The target is the GG-type lectin domain of the human cell surface hyaluronidase CEMIP2.

Target sequence: GSYTFEKDFSRGLNVRVIDQDTAKILESERFDTHEYRNESRRLQEFLRFQDPGRIVAIAVGDSAAKSLLQGTIQMIQERLGSELIQGLGYRQAWALVGVIDGGSTSCNESVRNYENHSSGGKALAQREFYTVDGQKFSVTAYSEWIEGVSLSGFRVEV

Starting minibinder sequence: QRDYREIALALLEALKEYFPDASPEERADAVNKVMNGGFSYDGMSPEDREKMEKVLAEVEELLNQ

Predicted structure:
Amino acid sequence: GSYTFEKDFSRGLNVRVIDQDTAKILESERFDTHEYRNESRRLQEFLRFQDPGRIVAIAVGDSAAKSLLQGTIQMIQERLGSELIQGLGYRQAWALVGVIDGGSTSCNESVRNYENHSSGGKALAQREFYTVDGQKFSVTAYSEWIEGVSLSGFRVEV
Amino acid sequence: QRDYREIALALLEALKEYFPDASPEERADAVNKVMNGGFSYDGMSPEDREKMEKVLAEVEELLNQ
Repeated sequence: GSYTFEKDFSRGLNVRVIDQDTAKILESERFDTHEYRNESRRLQEFLRFQDPGRIVAIAVGDSAAKSLLQGTIQMIQERLGSELIQGLGYRQAWALVGVIDGGSTSCNESVRNYENHSSGGKALAQREFYTVDGQKFSVTAYSEWIEGVSLSGFRVEV
Repeated sequence: QRDYREIALALLEALKEYFPDASPEERADAVNKVMNGGFSYDGMSPEDREKMEKVLAEVEELLNQ
């Protein structure tokens, strides 16, 4: 049979942009930074033009470092405050939730090394926010390996 | 809509039950084919086809709960 589902990640860096005022996902994008340098450049430009104050969640699917360019790394560091992205390696799980131009103190991120196929590892980043109307919500990004299956995802929970 | 993660994990567990001698790589590959396209019964032995039908039936049952 076939299944109806929403796949929310692919190989590379998977990105969500969330409006803090409303808790709505404004953009959902995927950038295969493992395979294509052009995808790294596309991510760099994507981040360059994001409005200050946007919530951004990022998660690795499978692998994201092979074609990840220094300009893109610097953009993630400068606009989202990442301290871990520079060291991202082959098949390393990484997740981030940050705020555009919010600095490193607004950034939550983690890495998990790839382990063998019989064990799992999960990189998880989560932050809480309030809407303009005072409603509390959380944003979660995760990237994991379970027995050779790469899994990544995002949650925005009110 | 169903959560991709939940479906993928259910499929992986069912594959371990019915294909315990498959390598982790073979089971992960099957998960990918079923979830993202490219799965086919073509070339399967009758025994393997029956096992795979049971795998998919278990996953479908879980999805209908």

All structures and outcomes described here are computational predictions, and none is measured in an experiment.

Step 1 makes four mutations in the starting binder: R to I at position 27, F to Y at position 39, Y to G at position 41 and L to E at position 62. The modelled interface deteriorates, and the starting design remains the running best. None of the original residues has a steady target contact. The mutant sits in a different pose, where I27 on helix 2 grazes target F5 and V149, loop residue Y39 grazes target E6, and the G41 backbone hydrogen bonds to that same glutamate. E62 on helix 3 has no partner. The new pose may account for the loss, but no single mutation can be blamed.

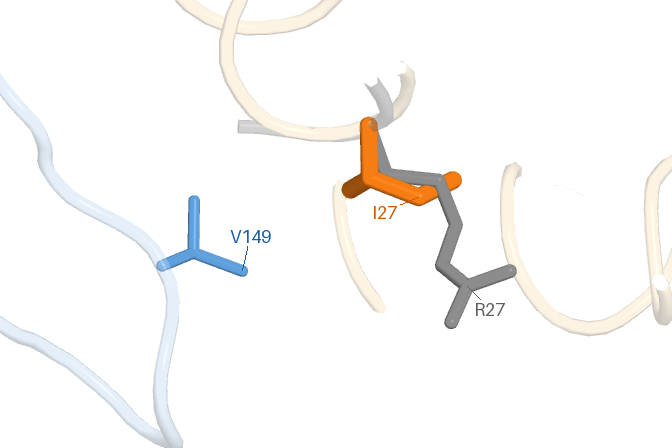
R to I at position 27 near target V149, with the old binder laid onto the new pose, the old side chain in gray, the new one in orange and the target residue in blue. Dashes in these pictures mark polar contacts in a single prediction; the description keeps to bonds found in a majority of the models.

Step 2 combines Q to M at position 1, I to R at position 7, L to R at position 9 and P to Y at position 24. The modelled interface deteriorates sharply, and the set is dropped. In the running best, I7 on helix 1 rests against target F5 and L9 against target I146 and L151, while binder Q1 and P24 make only glancing contact. The mutant cannot be placed reliably, plausibly because two charged arginines now face hydrophobic surfaces.

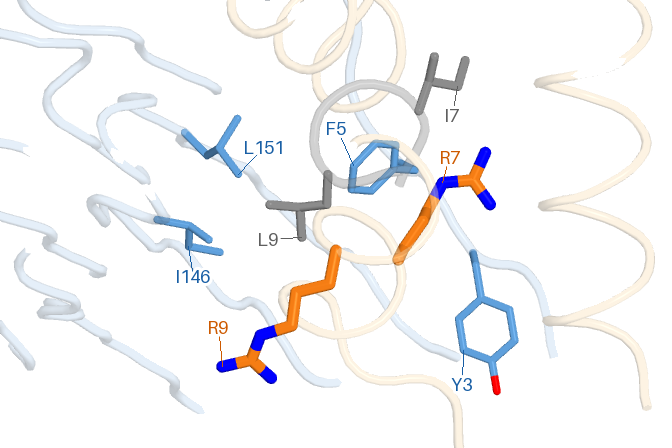
L to R at position 9 and I to R at position 7, with target Y3, F5, I146 and L151.

In step 3, helix 2 receives V to F at position 34 and M to F at position 35. The modelled interface is essentially unchanged, so neither is kept. Whereas V34 only brushes target Y3, F34 packs against it and forms a backbone hydrogen bond with target F5. F35 retains the methionine's contact with target F5 and adds K7. However, binder Y4 and L9 both lose target L151, which may cancel these gains.

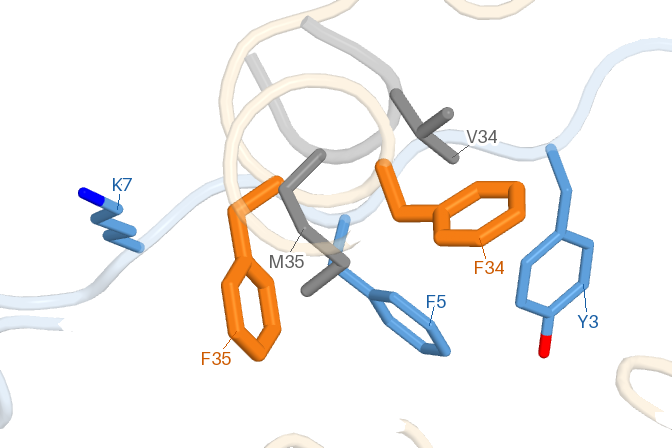
M to F at position 35 and V to F at position 34, with target Y3, F5 and K7.

Step 4, D to E at position 29, leaves the modelled interface about level and is not retained. Neither acid makes a steady target contact from this site on helix 2, so the extra methylene appears to offer little in this pose.

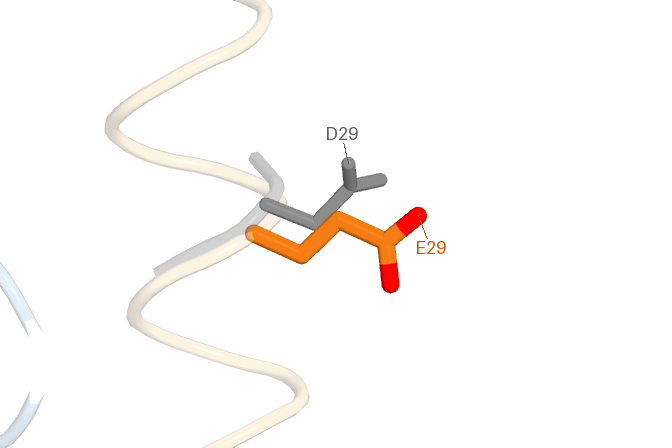
D to E at position 29, with no target residue close enough to be drawn.

Step 5 tests F to Y at position 39 alone. The modelled interface probably deteriorates, and the running best stands. This loop residue has no stable partner on the target with or without the hydroxyl, so the contacts do not explain the result.

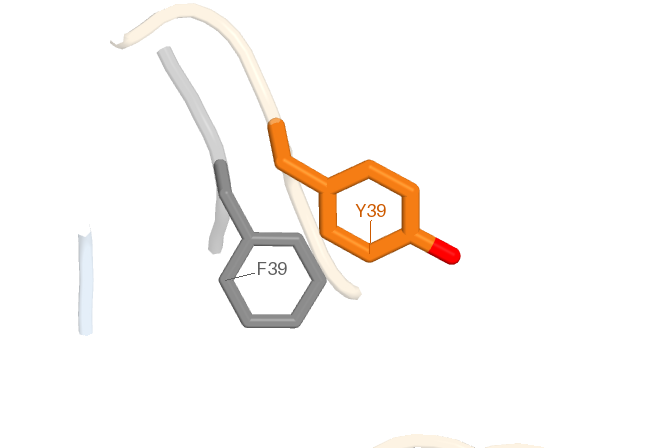
F to Y at position 39, with no target residue near enough to show.

With L to E at position 9 in step 6, the modelled interface deteriorates severely, and the leucine stays. Its packing against target I146 and L151 gives way to a complex with no dependable pose. A likely reason is the cost of stripping water from a carboxylate beside two aliphatic side chains, perhaps compounded by the nearby negative charge of target E147.

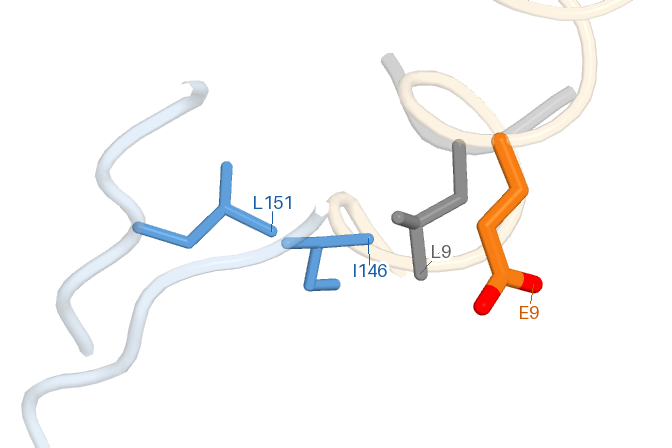
L to E at position 9, with target I146 and L151.

Step 7 changes Y to M at position 4, on helix 1. The modelled interface deteriorates, and the mutation is discarded. The tyrosine lies against target F5, K7, F9 and L151, whereas methionine meets the charged stretch of target E6, K7 and D8. Binder M35 also loses target F5. New packing by binder R5 and A8 apparently cannot replace the ring's hydrophobic contacts.

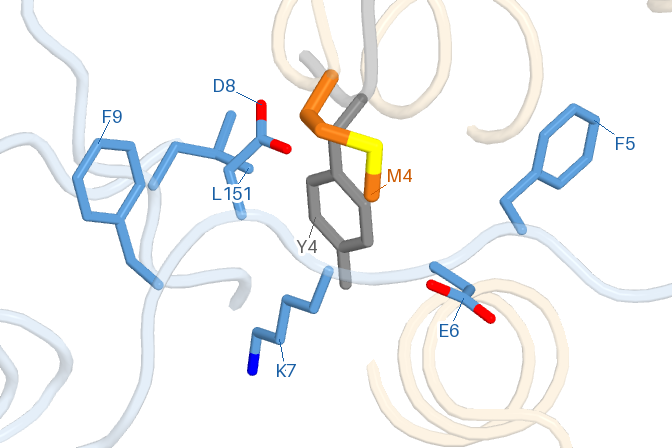
Y to M at position 4, with target F5, E6, K7, D8, F9 and L151.

Step 8 introduces L to M at position 12, and the modelled interface deteriorates. On helix 1, the leucine contacts target E147 and V149; methionine keeps V149 but trades E147 for I146. Elsewhere, binder R27 gains a salt bridge to target E147, while binder N36 loses its hydrogen bond to target K7. The branched leucine may seat the helix better than a flexible chain does, and it is retained.

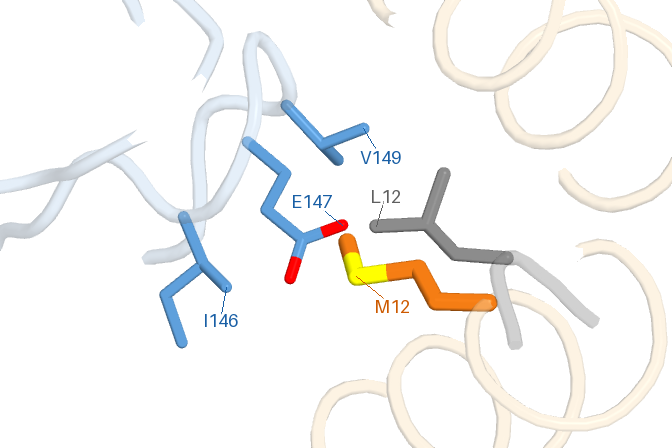
L to M at position 12, with target I146, E147 and V149.

Step 9 pairs D to E at position 29 with F to Y at position 39. The modelled interface holds about steady, and the starting design is still the running best. Neither position engages the target before or after. Other contacts shuffle, with binder L63 moving from target Y3 to F5, but to no clear net effect.

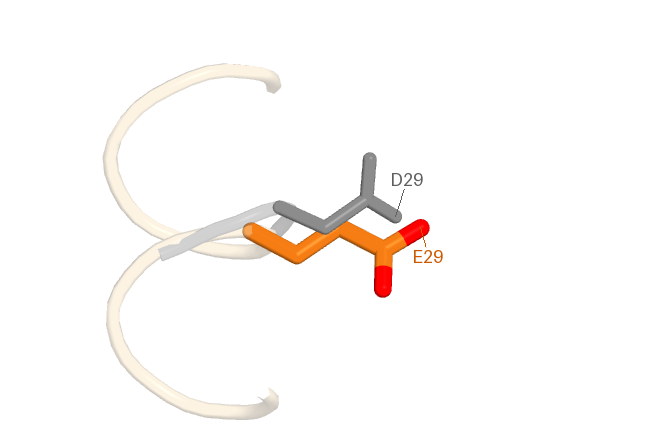
D to E at position 29, with no target residue within drawing range.

Step 10 applies Q to N at position 1, L to N at position 12, E to K at position 13 and E to L at position 60. The modelled interface deteriorates greatly, and all four are rejected. Lysine could in principle relieve the repulsion between binder E13 and target E147, but no reliable pose emerges. Replacing the leucine that covers target V149 with a small polar residue is a plausible cause, although the loss of binder E60, which rests on target Y3, may also matter.

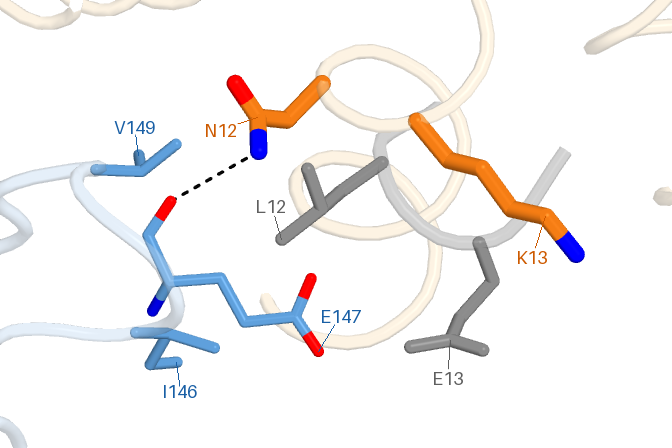
L to N at position 12 and E to K at position 13, with target I146, E147 and V149.

Step 11 comprises R to K at position 2, Y to F at position 4, E to D at position 13 and A to G at position 28. The modelled interface deteriorates, leaving the running best in place. Beforehand, binder R2 skims target T4, F5 and E6, binder E13 lies near target E147, and binder A28 sits against target G148. Afterwards the placement is uncertain. Glycine may loosen helix 2, or the hydroxyl of binder Y4 may be missed, but these effects cannot be separated.

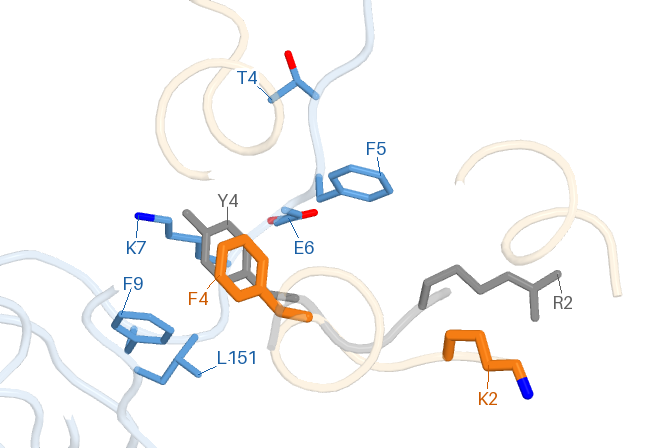
Y to F at position 4 and R to K at position 2, with target T4, F5, E6, K7, F9 and L151.

Step 12 brings together R to K at position 2, D to E at position 29, V to A at position 31 and G to T at position 38. The modelled interface improves, and all four enter the running best. The pose shifts: E29 forms a salt bridge with target R91, and loop residue T38 packs against target R11, where neither predecessor has a steady contact. A31 only grazes the valine's former partner, target V149, and K2 is free of the target. Binder Y4 gains a hydrogen bond to the backbone of target D8, and binder E13 no longer lies close to target E147. Since E29 alone is neutral in step 4, its salt bridge seems to depend on the shift, which the smaller residue at position 31 may permit.

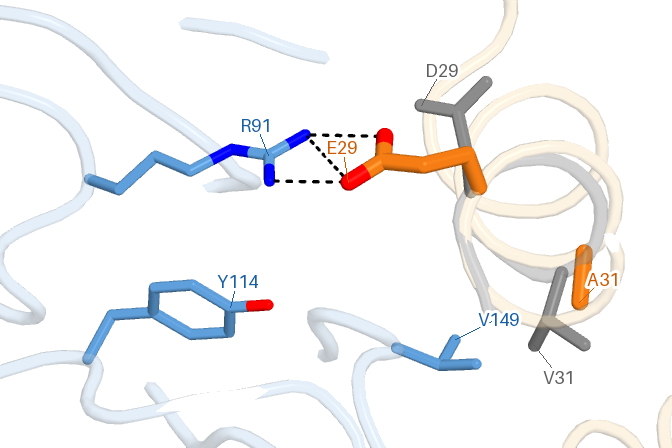
D to E at position 29 and V to A at position 31, with target R91, Y114 and V149 and the old binder laid onto the new pose.

Step 13 adds F to Y at position 39 and Y to G at position 41. The modelled interface improves, and both are carried forward. The old loop residues both lean on target Y3, and Y41 shares a backbone hydrogen bond with target G1; their replacements make no steady contact. Instead, binder R5, N32 and N36 gain packing against target L151, W145 and F9, respectively. Releasing the loop may let the helices settle more closely. Both mutations also belong to the unfavorable set in step 1, so their value appears to depend on the surrounding sequence and pose.

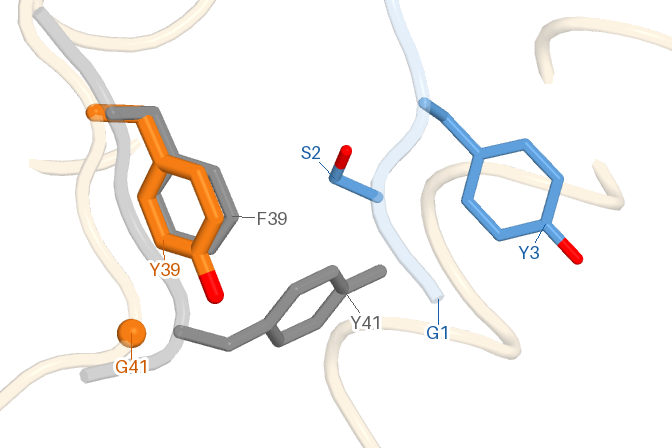
Y to G at position 41 and F to Y at position 39, with target G1, S2 and Y3.

In step 14, L to W at position 63 improves the modelled interface slightly and joins the running best. Near the end of helix 3, tryptophan preserves the leucine's contact with target F5, reaches target K7 and hydrogen bonds to the backbone of target E6. The indole offers both a broad surface and a hydrogen bond donor, though binder V59 loses target F5, which may limit the benefit.

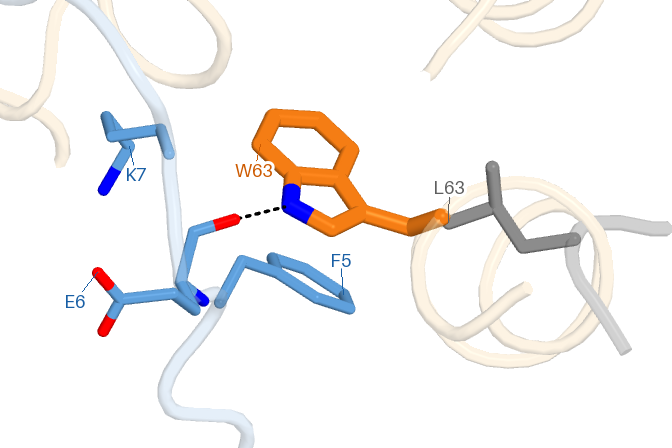
L to W at position 63, with target F5, E6 and K7 and the old binder superimposed on the new pose.

Step 15 makes the mutations Y to V at position 4, L to K at position 12, G to I at position 37 and T to W at position 38. The modelled interface deteriorates sharply, and none is kept. In a different pose, loop residue I37 meets target F9 and D62, and W38 lies against target R91, W145, G148 and V149. On helix 1, however, position 4 loses target D8 and F9, and position 12 loses target E147 and V149. The added loop contacts seem a poor exchange for these two anchors.

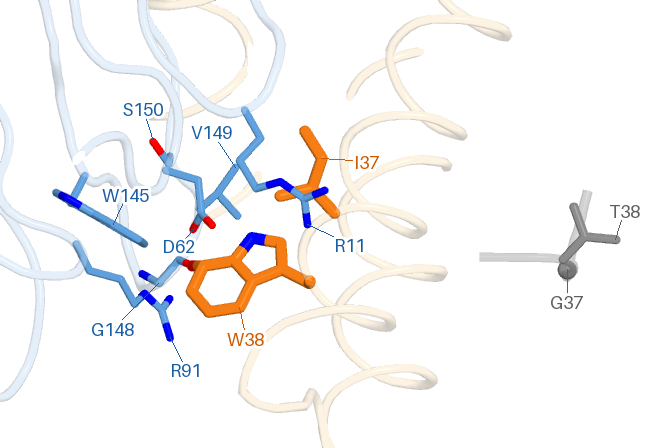
T to W at position 38 and G to I at position 37, with target R11, D62, R91, W145, G148, V149 and S150 and the old binder laid onto the new pose.

Step 16 combines L to N at position 12, E to Q at position 25, E to D at position 29 and L to K at position 56. The modelled interface deteriorates severely, so the running best stands. No trustworthy pose remains, and every mutated site has a role beforehand: L12 covers target V149, E25 hydrogen bonds to target H117, E29 pairs with target R91, and L56 contacts target Y3 and F5. Losing two leucines probably costs hydrophobic packing, and the shorter aspartate may fall short of the arginine.

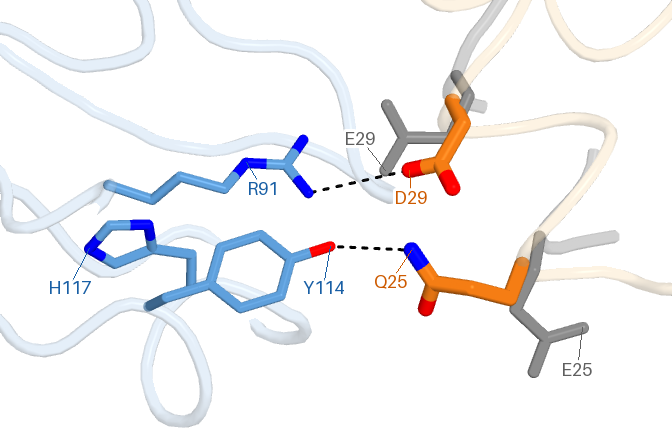
E to D at position 29 and E to Q at position 25, with target R91, Y114 and H117.

After L to H at position 9 and E to N at position 25 in step 17, the modelled interface is much the same, and the pair is not adopted. N25 preserves the hydrogen bond and packing with target H117, suggesting that no charge is required there. L9 by now only skims target I146 and E147, and H9 hydrogen bonds to the latter. Histidine may be tolerated, unlike glutamate in step 6, because it is largely neutral and the site is less tightly packed in this pose.

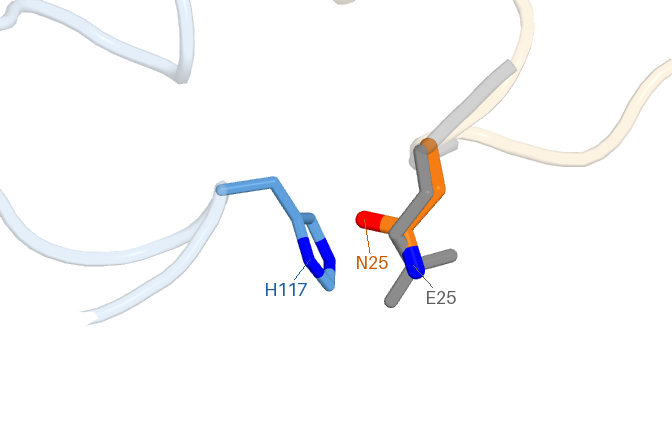
E to N at position 25, with target H117.

Step 18 changes N to Y at position 32 and V to Y at position 34, both on helix 2. The modelled interface deteriorates greatly, and both are discarded. N32 hydrogen bonds to target D62 and the S150 backbone while packing against W145 and V149, but Y32 finds no steady partner. The binder adopts another pose, with position 34 moving from target F5 to V149, S150 and L151. The bulky rings probably cannot fit where the smaller residues sit, though neither is tested alone.

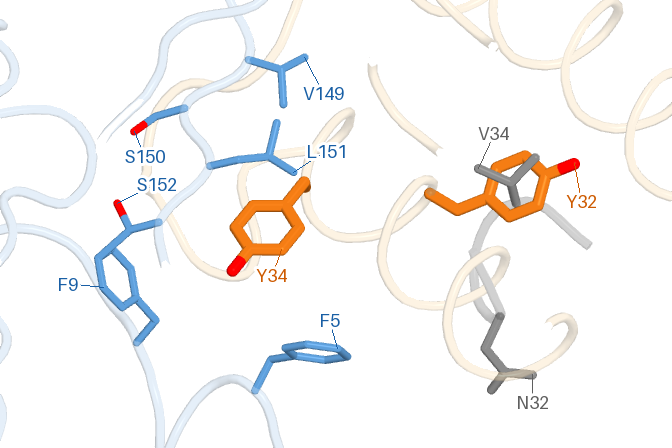
V to Y at position 34 and N to Y at position 32, with target F5, F9, V149, S150, L151 and S152 and the old binder overlaid on the new pose.

The overall best design carries the mutations of steps 12, 13 and 14. Its modelled interface improves greatly on the starting one and is predicted with confidence.

Final sequence: QKDYREIALALLEALKEYFPDASPEERAEAANKVMNGTYSGDGMSPEDREKMEKVLAEVEELWNQ

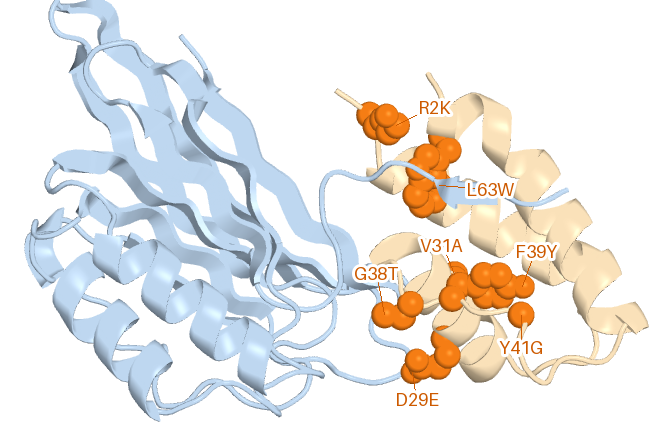
The whole final complex, with the target in pale blue, the binder in pale orange and the side chains that differ from the start as orange spheres.

The predictions favor a binder that covers two hydrophobic regions of the target, one around I146, V149 and L151 and the other around Y3, F5 and F9. On helix 1, they prefer tyrosine at position 4, against target D8 and F9, and leucine at position 12, against target V149. Binder R5 adds a salt bridge to target E144, and binder A8 and M35 help cover target L151. On helix 3, L56 and E60 rest on target Y3 and F5, and tryptophan at position 63 gives a slight advantage over leucine.

Along helix 2 and the following loop, the favored design has compact residues at positions 28, 31 and 34 and glycine at 41. Its polar side chains are matched to target partners: a hydrogen bonding residue at 25 for H117, glutamate at 29 for R91, asparagines at 32 and 36 for D62 and the S150 backbone, and threonine at 38 for R11. Most of these preferences rest on modelled contacts or grouped mutations. The predictions disfavor glutamate at position 9 in the starting pose and methionine at 4 or 12. They also disfavor combinations that put charged or polar residues at hydrophobic positions 7, 12 or 56, place tyrosines at both 32 and 34, or gain loop contacts at the expense of the helix 1 anchors.